Client: This site mixes exposed aromatic rings with acidic and polar side chains, spread over helices, strands and loops. How can a nanobody cover the rings while satisfying the polar groups? The target is a DUF5659 domain-containing protein from Paenibacillus.

Target sequence: MFSENEFYYCYSMKLFKFLRMDRNISFICSGLHEKSMQKFWQFKRTEDLNKALLDFSQRHYESNKQ

Starting nanobody: QVQLQESGGGLVQAGGSLRLSCAASGITLRYYLLAWYRQTPGKQRERIAIIISDDTTKYVDSVKGRFTISRDDAKNTMYLQMNSLIPEDTAVYYCNLYGYDQYGLSEFWGRGTQVTVSS

Modelled complex:
Amino acid sequence: MFSENEFYYCYSMKLFKFLRMDRNISFICSGLHEKSMQKFWQFKRTEDLNKALLDFSQRHYESNKQ
Amino acid sequence: QVQLQESGGGLVQAGGSLRLSCAASGITLRYYLLAWYRQTPGKQRERIAIIISDDTTKYVDSVKGRFTISRDDAKNTMYLQMNSLIPEDTAVYYCNLYGYDQYGLSEFWGRGTQVTVSS
Repeated sequence: MFSENEFYYCYSMKLFKFLRMDRNISFICSGLHEKSMQKFWQFKRTEDLNKALLDFSQRHYESNKQ
Repeated sequence: QVQLQESGGGLVQAGGSLRLSCAASGITLRYYLLAWYRQTPGKQRERIAIIISDDTTKYVDSVKGRFTISRDDAKNTMYLQMNSLIPEDTAVYYCNLYGYDQYGLSEFWGRGTQVTVSS
């Protein structure tokens, strides 16, 4: 298995909009998962991406775990 | 498969210290919010420490100044240093991961480790 941890595959439209619109992070490509047929967007795992994912996770955590 | 294994629990005298570890496999800790929870019988599980998105650590009042959450990304392990233990700290302690991964929003729990503080 080569560098599979170098990418993040986003399947959530809400998360995708956050990454693109709020954090201005570009994706590499998009496609359909061969088994589920769900749309995904492929991102490179950069520090900016990891931070954005954590920020989004924290927003969700605060809303759900008060 | 994702596995979280706590260790470092046990019996300790009041005033003593323990260091809990949570080693992860099949999952990369640095991509998640990291927390320790504890539970006594008959009560709900309580989050006592968390590392949030900007690496700020937060604690409930009952453990502030005594407990320190930390992580070692190279070892893919997080820790809870527990100092100045009191009998009220007796509980099962759980590590917790929360965040977005390839399957969307996910939460993972360890099996728990017993900490018993004798007077």

Consultant: We can compare each variant with the best design so far, the reference. All structures and binding outcomes here are computational estimates, and none has been measured. Numbering runs sequentially along each chain, without an antibody scheme.

Client: Does Y31→Q + G99→R, in the nanobody's CDR1 and CDR3, enhance binding?

Consultant: Yes, predicted binding improves, and this becomes the reference. Y31 lay against target R45 and N50, whereas Q31 only grazes them. Position 99 hardly reaches target S57 either way. Elsewhere, binder Q102 gains hydrogen bonds to target Y8 and the Y9 backbone, although binder Y98 and Y100 lose some contacts. CDR3 may be settling differently, but neither substitution can be credited alone.

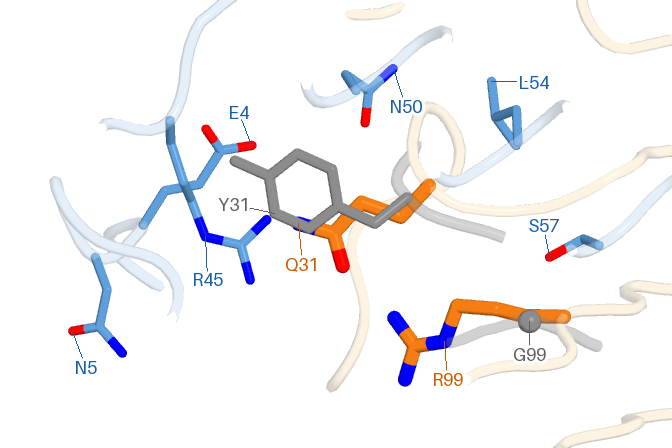
Y31→Q + G99→R near target R45, N50 and S57, with old side chains gray, new ones orange and target residues blue. Here and below, any dashes link polar atoms that lie close in one sampled model; only those that persist from model to model count as bonds in the text.

Client: What follows from I52→V + Y98→R + Y100→D + Y103→L, across CDR2 and CDR3?

Consultant: Decline, and a large predicted one, so the reference stays. Binder I52 contacted target Q58, Y98 engaged target H60 and Y61, and Y100 covered target F56 and H60. The variant cannot be placed reliably, so its contacts are unknown. Putting charges where rings met rings is a plausible cause.

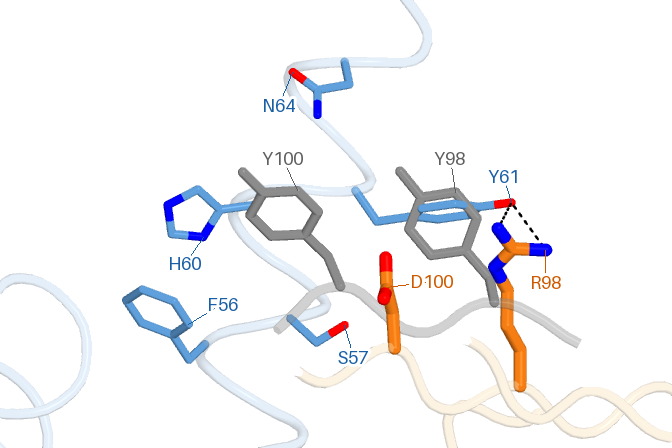
Y98→R and Y100→D near target F56, H60 and Y61.

Client: What is your verdict on T28→Y in CDR1?

Consultant: Favourable: predicted binding rises, and we keep it. Threonine had no lasting contact. Tyrosine rests against target S3 and E4 and hydrogen-bonds to their backbone. Binder R30 also gains a salt bridge to that E4, and Q31 a hydrogen bond. The longer side chain seems to bring the target's N-terminal loop into the interface.

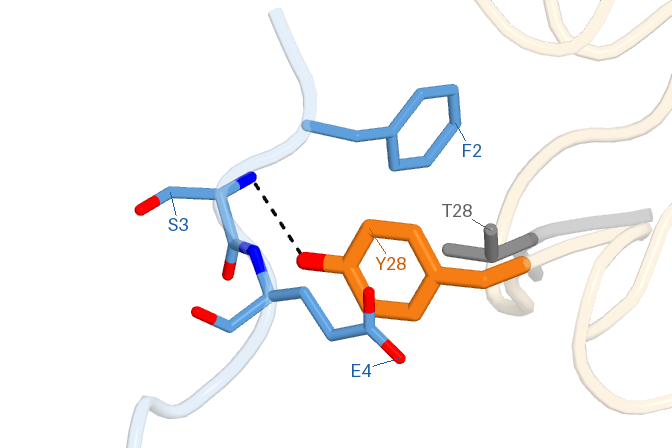
T28→Y beside target F2, S3 and E4.

Client: Is the R30→W version, also in CDR1, a better binder than the reference?

Consultant: No, it is predicted to be poorer and is dropped. Arginine formed salt bridges with target E4 and E47, while tryptophan only leans on target N50. Binder Q31 loses its bond to E4 too. A neutral ring presumably cannot replace a positive charge between acids.

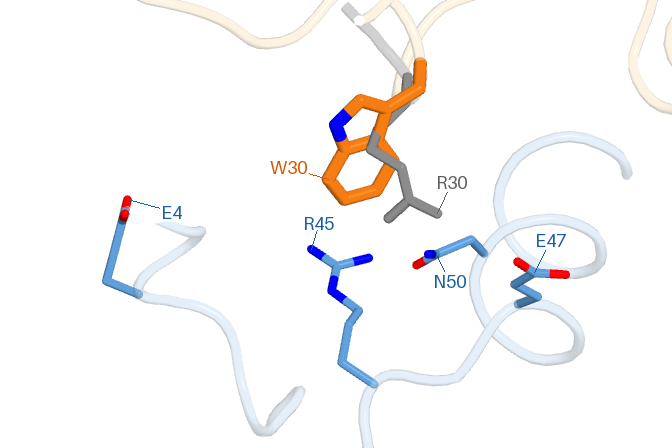
R30→W among target E4, E47 and N50.

Client: What does I52→F in CDR2 do to the strength of the complex?

Consultant: Nothing notable in the prediction, so isoleucine stays. Both side chains lie against target Q58, so the ring finds no new partner, and the binder's framework R47 loses its packing against target Y61.

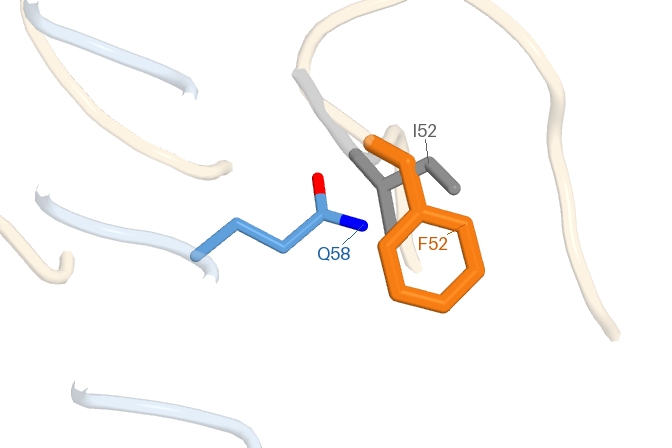
I52→F beside target Q58.

Client: Does Y32→F in CDR1 enhance binding?

Consultant: No, predicted binding is essentially unaltered, and the reference stands. Either ring only brushes target L54, so the hydroxyl appears to contribute little.

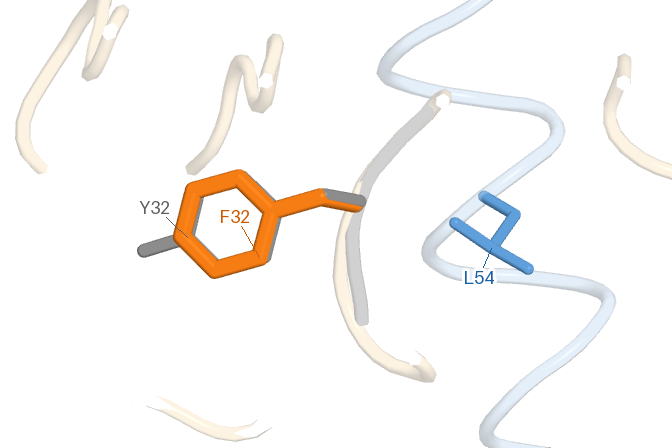
Y32→F near target L54.

Client: How would you sum up Y98→L in CDR3?

Consultant: A steep decline in predicted binding, so it is discarded. Leucine still touches target Y61 but cannot make tyrosine's hydrogen bond to target H60. Binder L33 and I50 also lose contact with Y61, and binder Q102 loses its bond to target Y8. The tyrosine may therefore help position the wider interface.

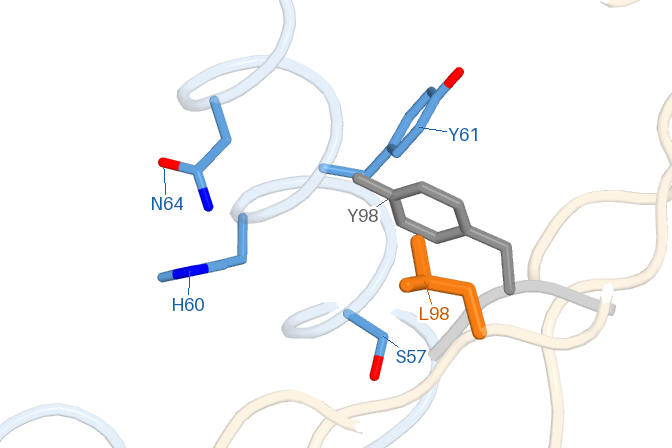
Y98→L near target H60 and Y61.

Client: How do you judge Y28→W + L29→I + I52→F + D54→G, across CDR1 and CDR2?

Consultant: Favourably: predicted binding goes up, making this the reference. W28 gives up tyrosine's backbone hydrogen bonds but covers target F2 as well as S3 and E4. F52 now reaches target Y61 besides Q58. Binder position 29 still has no lasting contact, and 54 still skims target K51, whose backbone gains a hydrogen bond from binder S53. Broader aromatic contact could explain the gain, but I52→F alone was neutral, and the credit cannot be divided.

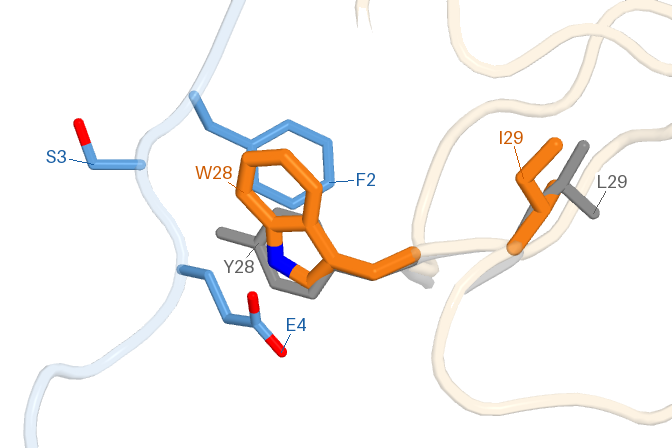
Y28→W and L29→I near target F2, S3 and E4.

Client: Would Q102→E in CDR3 give a better binder?

Consultant: No, a poorer one by prediction, so glutamine stays. It hydrogen-bonds to target Y8 and the backbone of Y9, Y11 and S12, and nestles against C10 and L15. Glutamate engages only Y11 and S12. An amide both donates and accepts hydrogen bonds, whereas a carboxylate only accepts and is costly to bury, which probably explains the loss.

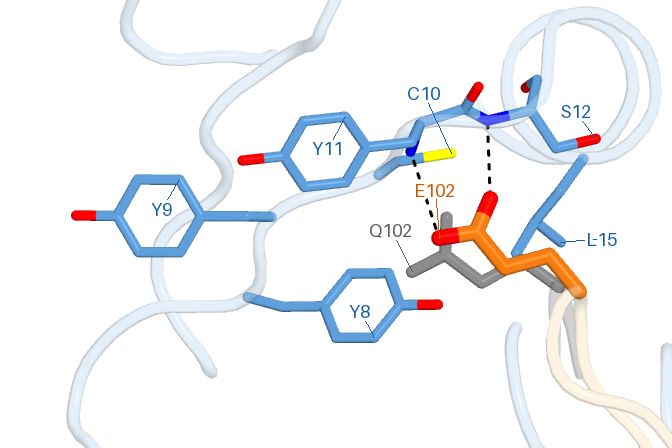
Q102→E beside target Y8 through S12 and L15.

Client: How does I50→L + Y98→M, in CDR2 and CDR3, affect the strength of the complex?

Consultant: It is predicted to weaken it greatly, and we keep neither. Binder I50 touched target Y61, but leucine does not stay in contact. M98 retains Y61 while losing the bond to target H60 and the contact with K65. This echoes Y98→L, though either substitution could contribute.

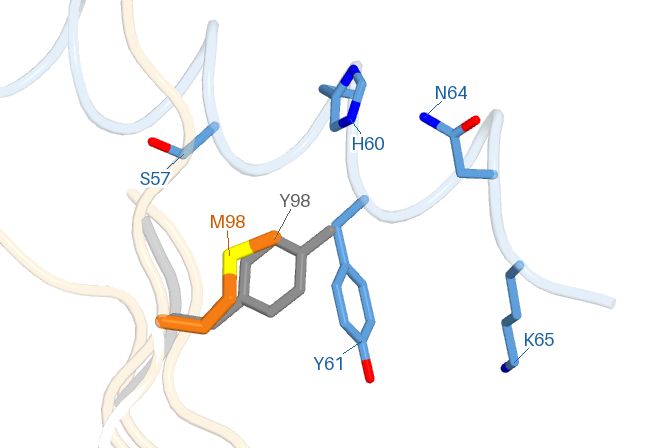
Y98→M near target H60, Y61 and K65.

Client: Is binding enhanced by R30→T + F52→N, in CDR1 and CDR2?

Consultant: No, predicted binding falls sharply, and the reference holds. T30 preserves the backbone hydrogen bond to target N50 but neither salt bridge. N52 leaves target Y61 and scarcely meets Q58, and binder S53 loses its bond to target K51. Charge pairing and ring contact disappear together, so both may matter.

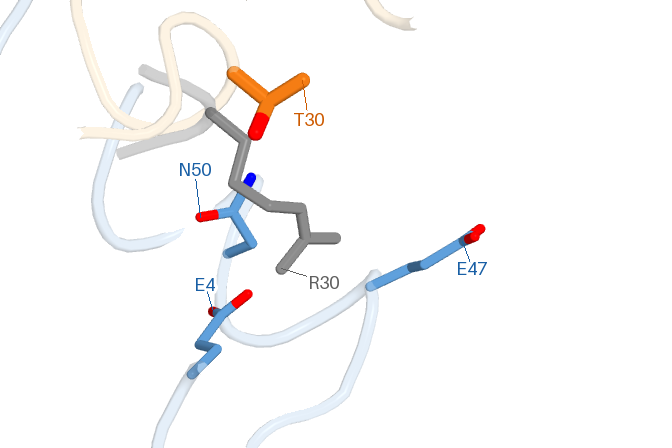
R30→T near target E4, E47 and N50.

Client: Give me a word for W28→T + Y98→M, in CDR1 and CDR3.

Consultant: Decline, predicted to be large, so both are dropped. T28 merely grazes target E4, abandoning F2 and S3. M98 again loses target H60 and K65, and binder L33 and I50 come off target Y61. Binder R47 also sits near target K65, a possible repulsion. Separate parts of the interface appear to suffer at once.

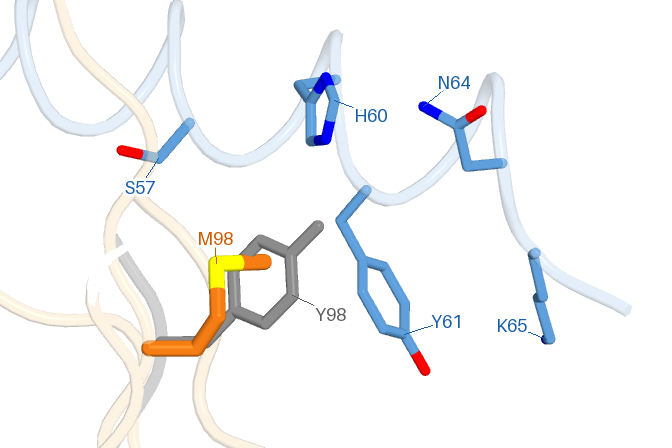
Y98→M with target S57, H60, Y61, N64 and K65.

Client: What verdict does W28→H in CDR1 get?

Consultant: Neutral: predicted binding is flat, so tryptophan remains. Histidine covers the same target F2, S3 and E4, and the binder's framework N76 picks up target M1. A smaller ring apparently suffices.

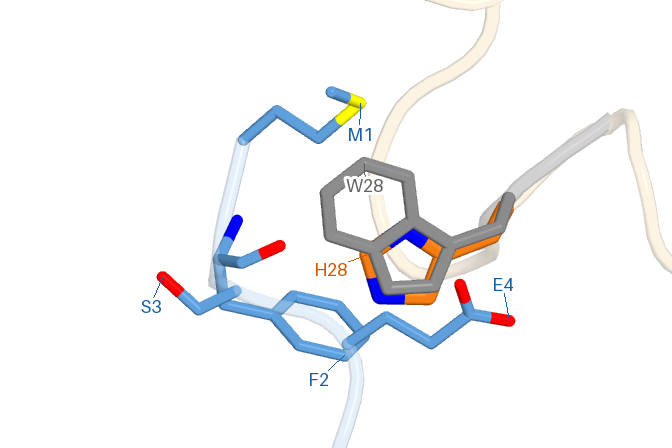
W28→H beside target M1, F2, S3 and E4.

Client: Is the Y100→L version, in CDR3, the better binder?

Consultant: No, it is expected to bind less well, and tyrosine stays. Leucine keeps the contacts with target F56 and H60 and the backbone hydrogen bond to S57. However, binder Q102 loses target C10 and the Y11 and S12 backbone. It gains packing on target Y8, and binder Y37 bonds to target Y61, seemingly without compensating. The ring may help hold CDR3 in place.

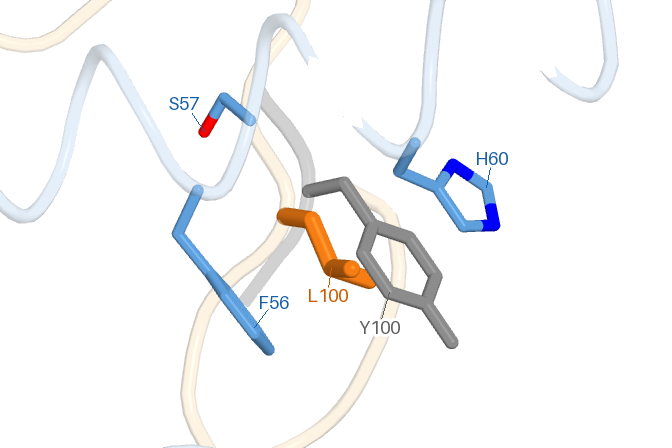
Y100→L near target F56, S57 and H60.

Client: What happens to the complex with D101→L in CDR3?

Consultant: Its predicted strength hardly changes, so the reference stands. Aspartate only skirted target Y8 and F56, while leucine sits against both and target L53. That looks like a good hydrophobic match, and the contacts don't explain why it brings no gain.

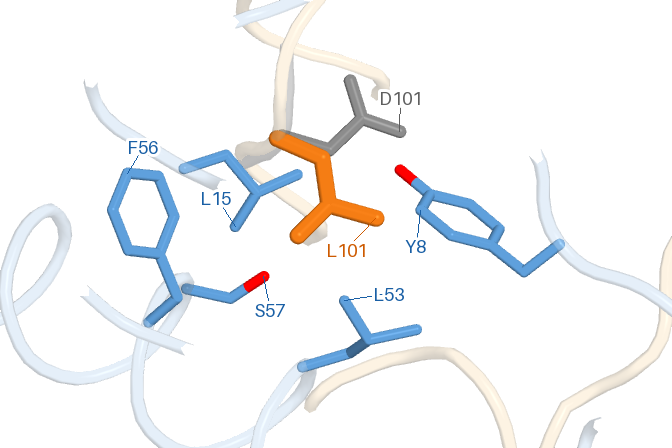
D101→L near target Y8, L53 and F56.

Client: Does Y103→Q in CDR3 enhance binding?

Consultant: No, predicted binding is about the same, and it is not adopted. Tyrosine only brushed target Y11, and glutamine has no persistent partner. Binder Q102 loses its bond to target Y8, suggesting that this bond alone is dispensable.

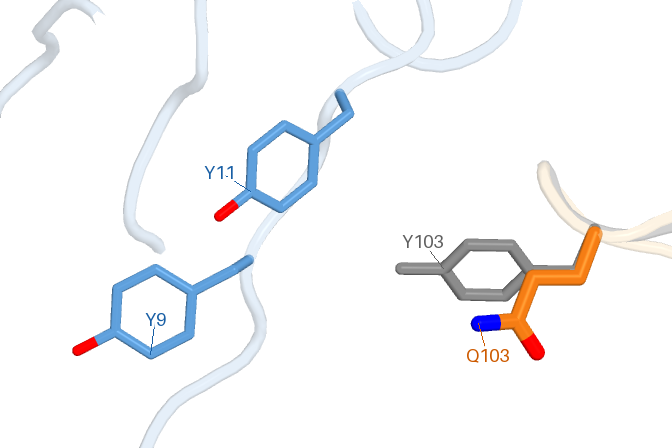
Y103→Q near target Y9 and Y11.

Client: Which design comes out best overall?

Consultant: The one carrying T28→W + L29→I + Y31→Q + I52→F + D54→G + G99→R. It is predicted to bind far better than the start, with a confidently modelled interface.

Final nanobody: QVQLQESGGGLVQAGGSLRLSCAASGIWIRQYLLAWYRQTPGKQRERIAIIFSGDTTKYVDSVKGRFTISRDDAKNTMYLQMNSLIPEDTAVYYCNLYRYDQYGLSEFWGRGTQVTVSS

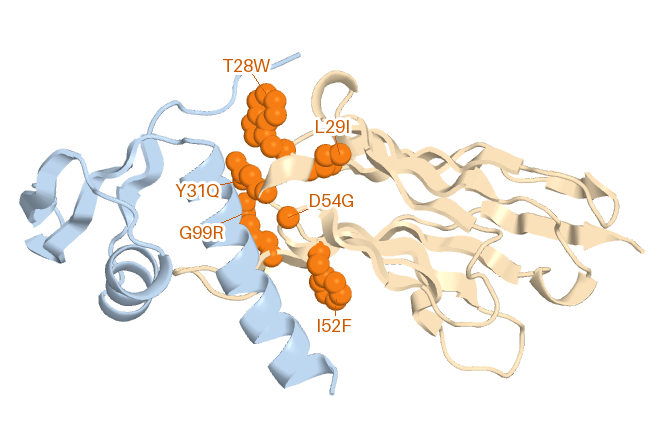
The whole final complex, with the target pale blue, the binder pale orange and side chains that differ from the start as orange spheres.

Client: So what does this target want from a binder?

Consultant: In CDR1, the predictions favour a ring at 28 against the target's N-terminal loop, and arginine at 30 between target E4 and E47. Along the helix bearing target H60 and Y61, they favour tyrosines at binder 98 and 100, with 98 hydrogen-bonding to H60. Binder L33, I50 and F52 gather around that Y61, though the ring at 52 has no demonstrated benefit of its own. At binder 102, they favour a neutral amide that can pair with the target's backbone.

Binder positions 32, 101 and 103 tolerate the substitutions tried, without predicted gain. The predictions argue against removing the positive charge at 30, making 102 acidic, or trading the ring at 100 for leucine. Above all, keep Y98, since every variant lacking it is predicted to bind far worse.